Target, a YqcC family protein from Halopseudomonas sp.: MKKAGWEEMRLALIDLERELQALDLWSVQPPTSTQMASSQPFCVDTMAFAQWLQWIFIPRMHSLAGQRLPLPGNCQIKPMGEQSLLYLGRRQNDLLRALARVDRLATDLA

Starting minibinder: SDRESRERVMRVERRIQEYLRRGKKFEALKLIKDLRKSGEIDEEEMKAVLFFLLIESDSPDLRREILKVAN

The site combines helical target residues, including W52, F57, R60 and M61, with two loop stretches, one around P41 and another from L69 to I77. The binder lays helix 1 against the first stretch, helix 3 across the helical patch and the second stretch, and helix 4 beside target L69 to P72.

All structures and outcomes here are computed, so each ranking reflects a prediction rather than an experiment. Every candidate is compared with the parent sequence, the best design up to that point.

L54M/R63N ranks higher and becomes the parent sequence. On helix 3, M54 keeps the leucine's contacts with target L64 and P72, while on helix 4, N63 only grazes the target L69 that arginine rested against. Flexible methionine may fit this nonpolar patch more comfortably, but neither substitution is tested alone.

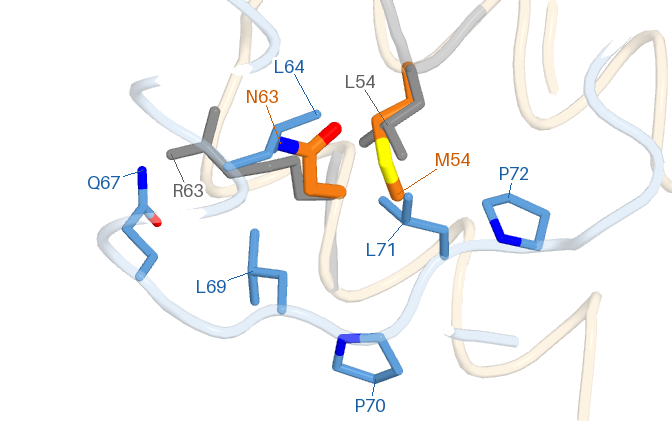
L54M/R63N near target L64, L69 and P72, with old side chains gray, new ones orange and target residues blue. Throughout, dashed lines are the polar contacts of just the one model drawn; the description keeps to bonds found in a majority of the models.

E13D/L50M ranks lower. The shorter D13 on helix 1 loses target F42 and nearly lets go of P41, while M50 meets target P72 as leucine did. Either the reduced reach or the change from a branched to a linear side chain could be responsible.

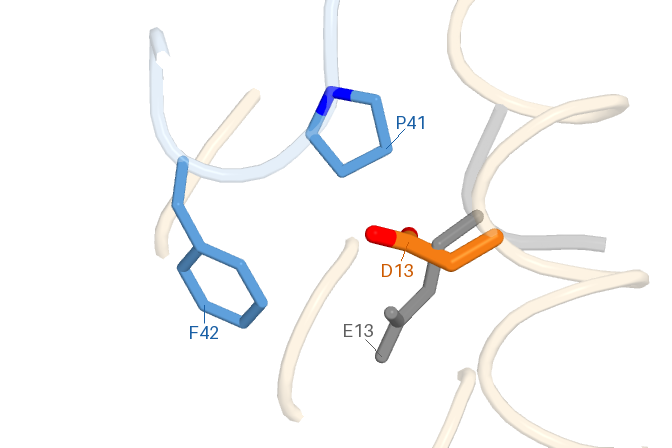
E13D beside target P41 and F42.

With E13T/E44K, the ranking holds steady and the parent sequence stays. T13 keeps target P41 and gives up F42, which binder M10 now touches. Position 44 hydrogen bonds to target N74 through its own backbone, which may be why its charge can be reversed.

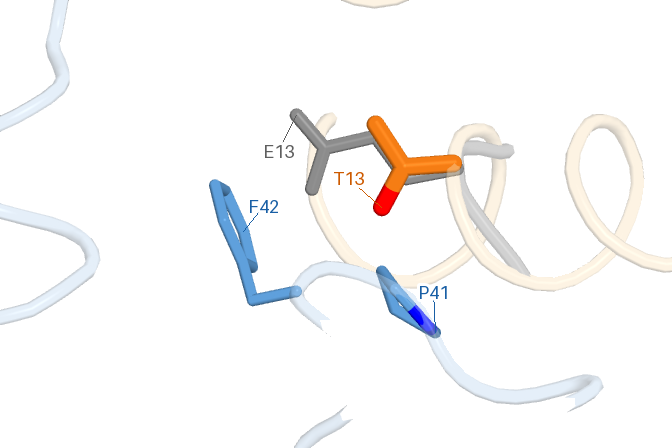
E13T next to target P41 and F42.

F51Y/N71H ranks higher, and both substitutions are carried forward. Y51 stays among target M61, P72, C75 and I77, trading F57 and L71 for A106. At the binder's C terminus, where asparagine had no lasting contact, H71 hydrogen bonds to the backbone of target L71 and leans on A110. Either change could account for the gain.

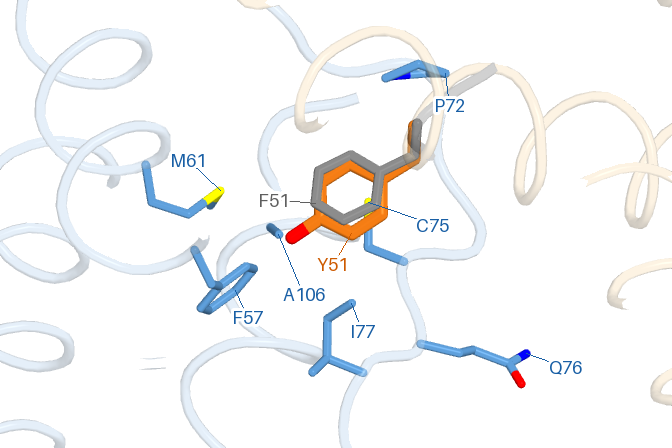
F51Y among target F57, M61, P72, C75, I77 and A106.

K47D/D58E ranks far lower. D47 still touches target P72 and G73, adds N74 and hydrogen bonds to the G73 backbone, while E58, in a binder loop, gains a salt bridge with target R60. Binder Y51 and I55 lose contact with target A106 and M61, respectively. New polar bonds do not guarantee a better design.

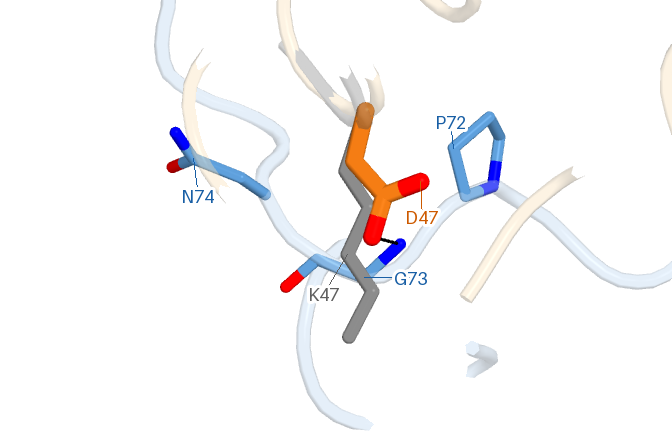
K47D by target P72, G73 and N74.

E44Q leaves the ranking about where it was and is not kept. Glutamine preserves the backbone hydrogen bond to target N74 and adds some packing there, again suggesting that the charge at this position matters little.

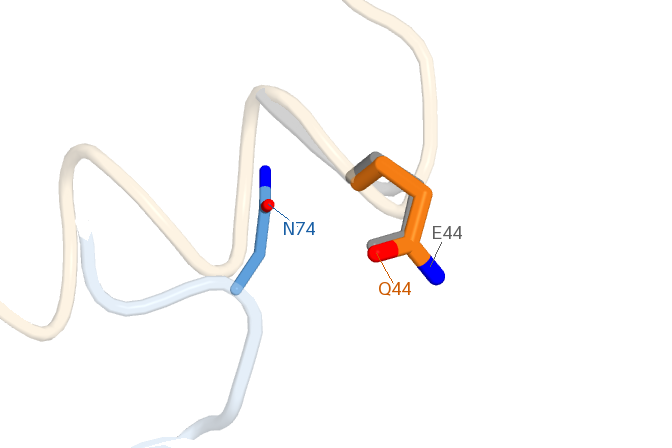
E44Q alongside target N74.

K47G on its own ranks far lower. Lysine lay against target P72 and G73, whereas glycine scarcely reaches the loop. The long carbon chain of lysine probably provides useful cover here, and glycine may also weaken helix 3.

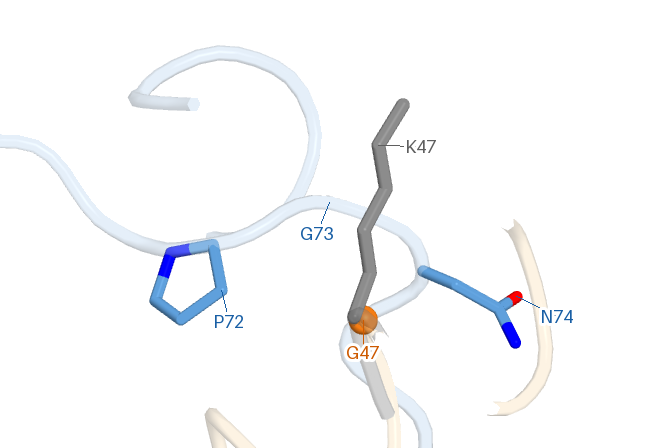
K47G facing target P72, G73 and N74.

R21E/Y51R also ranks far lower, and the binder can no longer be placed reliably. In the parent sequence, R21 hydrogen bonds to the target backbone from M36 to S38, which glutamate cannot do as a donor. Arginine at 51 would bring a charge into the largely nonpolar pocket around target M61 and I77. Either could be enough.

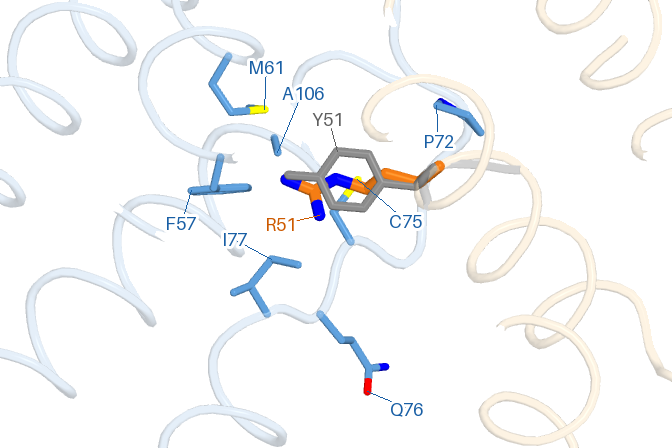
Y51R laid onto the earlier design's pose, near target M61, P72, C75 and I77.

The ranking is lower for Y51F/E56Q. F51 regains target F57 and loses A106. Q56 keeps the hydrogen bond to target W52 but, being neutral, gives up the salt bridge to R60. Binder R21 also loses its hydrogen bonds to the target backbone, so the cause is hard to isolate.

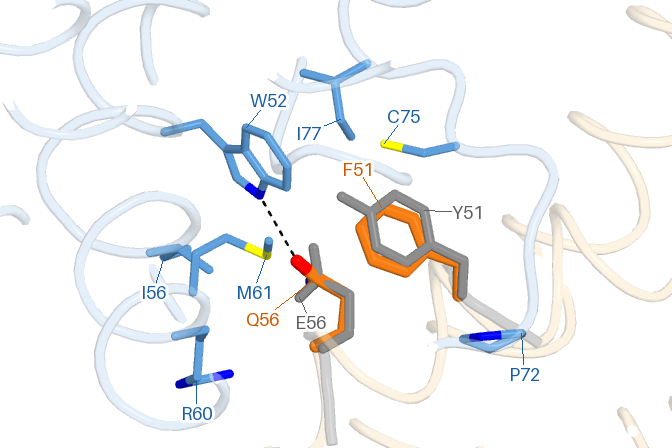
Y51F/E56Q with target W52, R60, M61, P72 and I77.

A48M ranks higher and joins the parent sequence. Alanine only brushed target G73 and N74, while methionine extends from helix 3 to lie against Q76, plausibly filling space left open along the loop. Helix 1 contacts shift as well, with binder R6 meeting target M80 and binder M10 meeting P41 and F42.

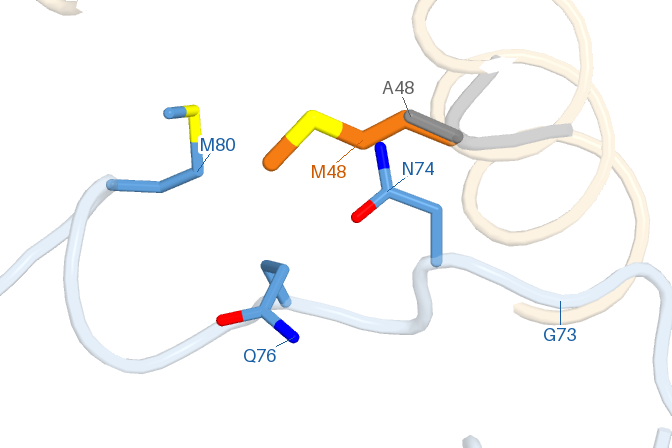
A48M near target G73, N74, Q76 and M80.

M54F ranks lower. The ring keeps methionine's contacts with target L71 and P72 and adds L64 and L69, but binder K47 loses target P72 and binder Y51 loses target M61. The rigid bulk seems to win local contact at the expense of the fit elsewhere along helix 3.

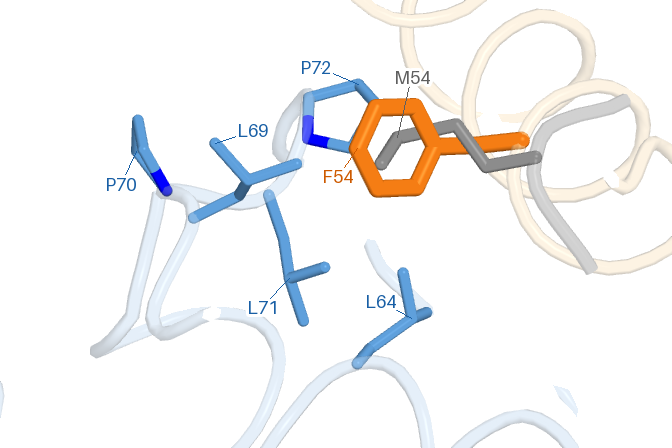
M54F among target L64, L69, L71 and P72.

E18Q makes no appreciable difference and is dropped. The glutamate on helix 1 had no consistent partner, and glutamine only skims target S39, as might be expected at the rim of the interface.

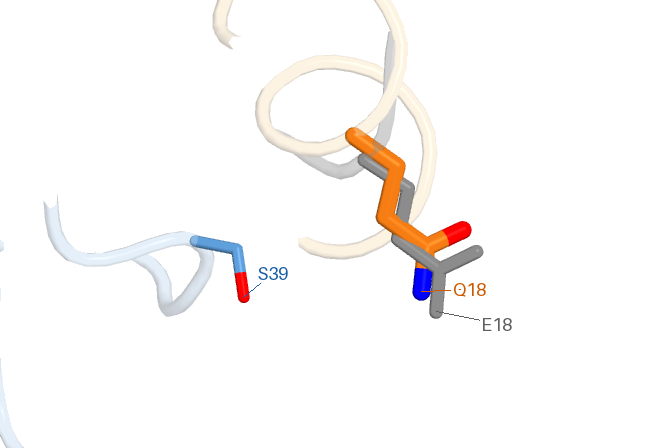
E18Q close to target S39.

E44M/D58E ranks level with the parent sequence, which stays unchanged. M44 retains the backbone hydrogen bond to target N74, and E58 again forms a salt bridge with target R60, with no net benefit. Since D58E is tolerated here, K47D looks like the cause of the earlier large drop.

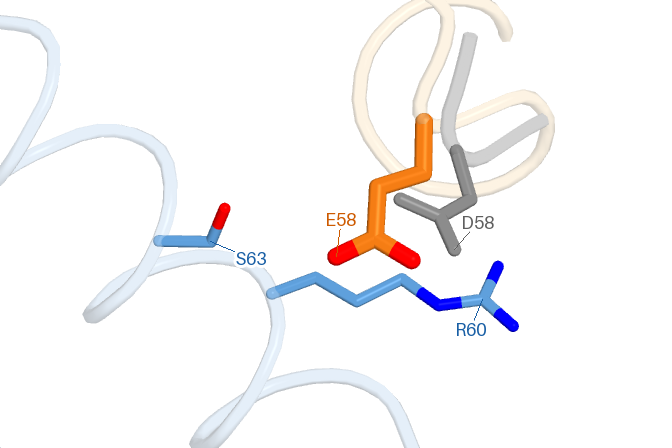
D58E beside target R60 and S63.

Y51F/H71N, which restores two starting residues, ranks lower. F51 touches the same target residues as tyrosine, plus F57 and L71, while N71 loses both the hydrogen bond to target L71 and the contact with A110. The result agrees with the earlier gain without separating the two positions.

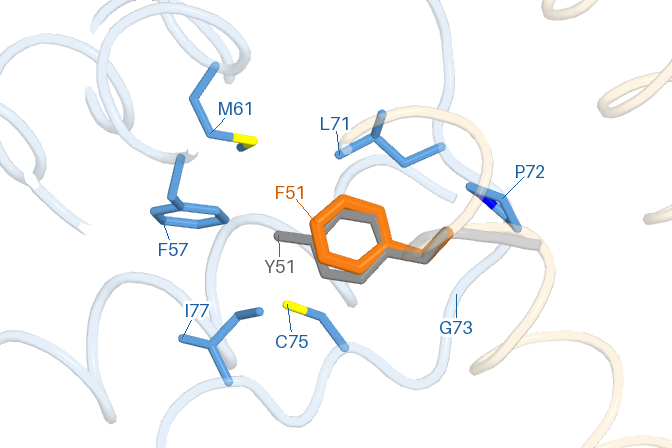
Y51F surrounded by target F57, M61, L71, P72, C75 and I77.

With M54D the design ranks far lower, and the model finds no dependable placement for it. Methionine sat against target L71 and P72. A short, charged aspartate would cover less of that nonpolar surface and be costly to bury.

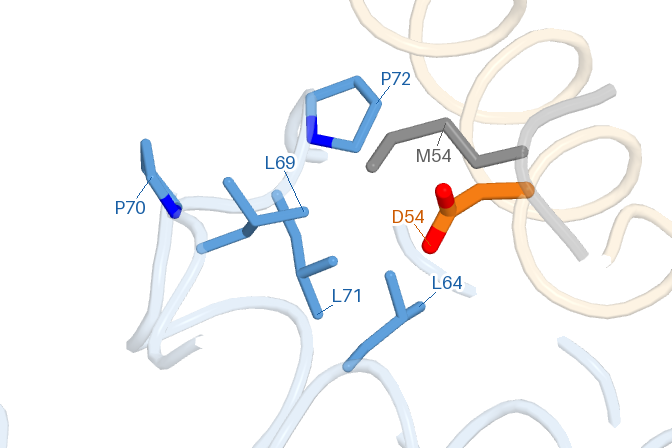
M54D laid onto the earlier design's pose, by target L64, L69, L71 and P72.

H71S ranks about the same, so histidine stays. Serine loses the hydrogen bond to target L71 and the contact with A110 at no evident cost. That points to Y51 as the more important member of the pair, perhaps through its hydroxyl, although the contacts do not show why.

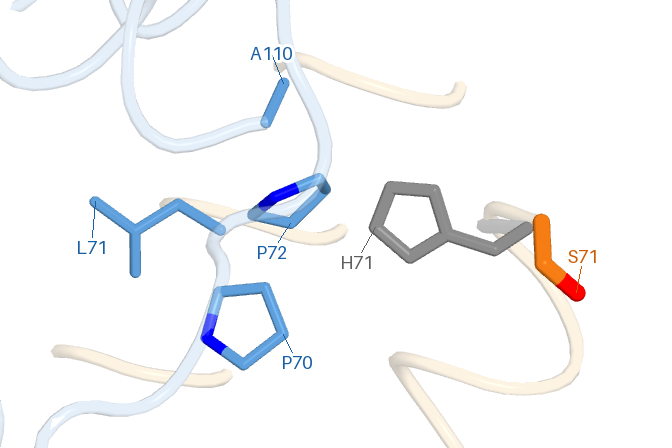
H71S near target P70, L71, P72 and A110.

R14W/M48L leaves the ranking essentially unchanged and is not adopted. W14 on helix 1 keeps target P41 and adds Q40, while L48 meets target Q76 as methionine did. Position 48 appears content with either of these larger nonpolar side chains.

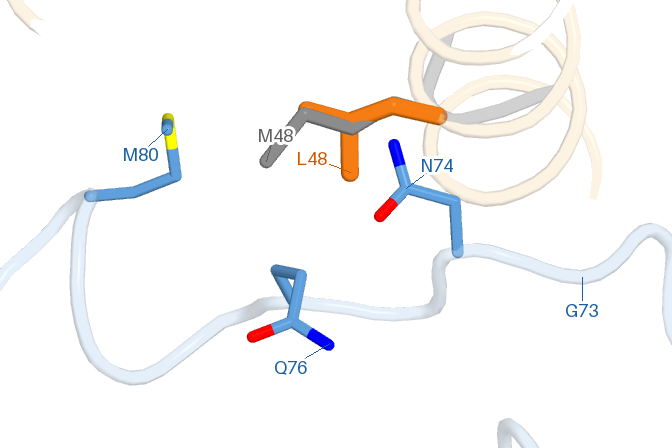
M48L next to target G73, N74, Q76 and M80.

K47G/Y51F ranks far lower. G47 again loses most of its hold on target P72 and G73, F51 trades target I77 for F57 and L71, and binder E44 loses its backbone hydrogen bond to target N74. K47G alone caused a large drop before, so it is probably the main cause.

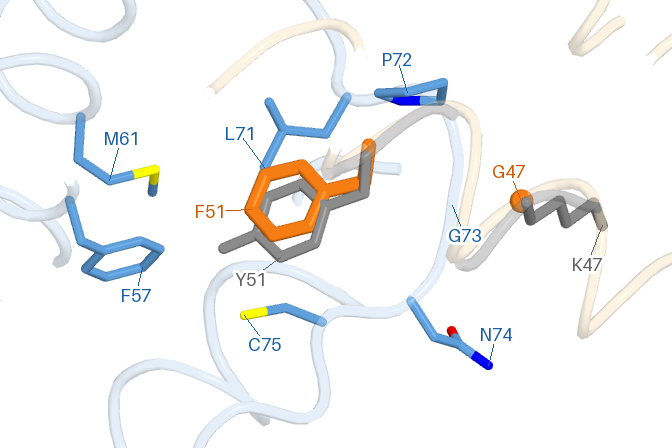
K47G/Y51F against target F57, M61, P72, G73 and N74.

E13D/E56D ranks on a par with the parent sequence and is not kept. D13 still reaches target P41. In this parent sequence E56 has only glancing contact with target F42 and R60, and D56 just brushes W52, so little seems at stake. The tolerance of E13D shifts suspicion for the earlier E13D/L50M loss toward L50M, though the parent sequences differ.

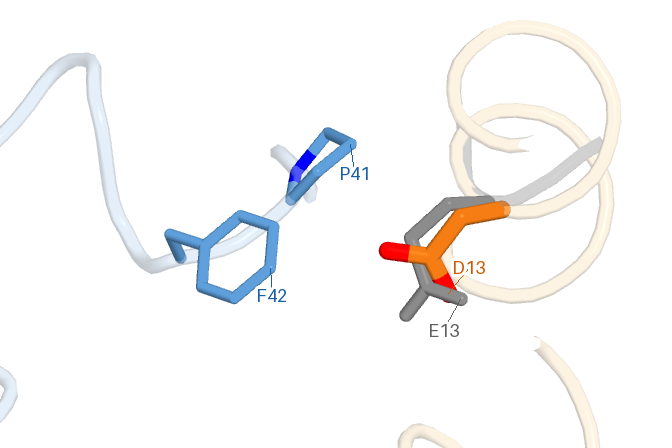
E13D by target P41 and F42.

The best design overall carries A48M/F51Y/L54M/R63N/N71H and ranks far higher than the start, with a confidently predicted interface.

Final sequence: SDRESRERVMRVERRIQEYLRRGKKFEALKLIKDLRKSGEIDEEEMKMVLYFLMIESDSPDLNREILKVAH

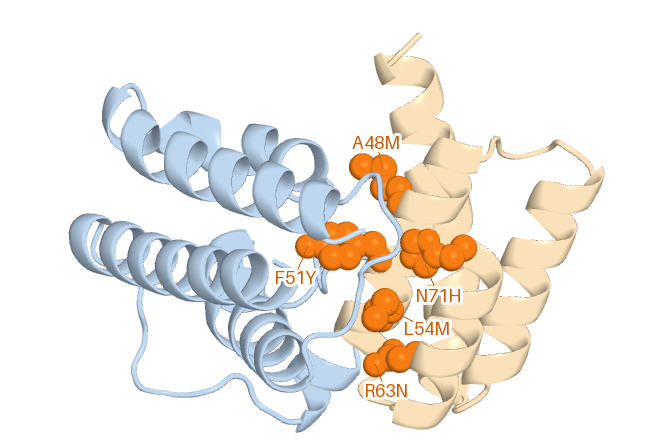
The final complex, with the target pale blue, the binder pale orange and side chains that differ from the start as orange spheres.

For this target, the predictions favor a binder whose helix 3 fits closely along the loop from target L71 to I77. They favor lysine at binder position 47 over target P72 and G73, methionine or leucine at 48 against target Q76, and methionine at 54 beside target L71 and P72. At 51 they favor an aromatic ring near target M61, C75 and I77, probably tyrosine, since every candidate that returns to phenylalanine ranks lower, albeit always with a second substitution. Leucine is the safer choice at 50.

Binder F52, I55 and L67 supply further nonpolar contact, and M10 covers target P41 and F42, but none of these is varied. Binder positions 13, 14, 18, 44, 58 and 71 tolerate the alternatives tried in at least one candidate each, and an added salt bridge from 58 to target R60 brings no predicted advantage. The changes to avoid are glycine or aspartate at 47, aspartate or phenylalanine at 54, and the combination R21E/Y51R.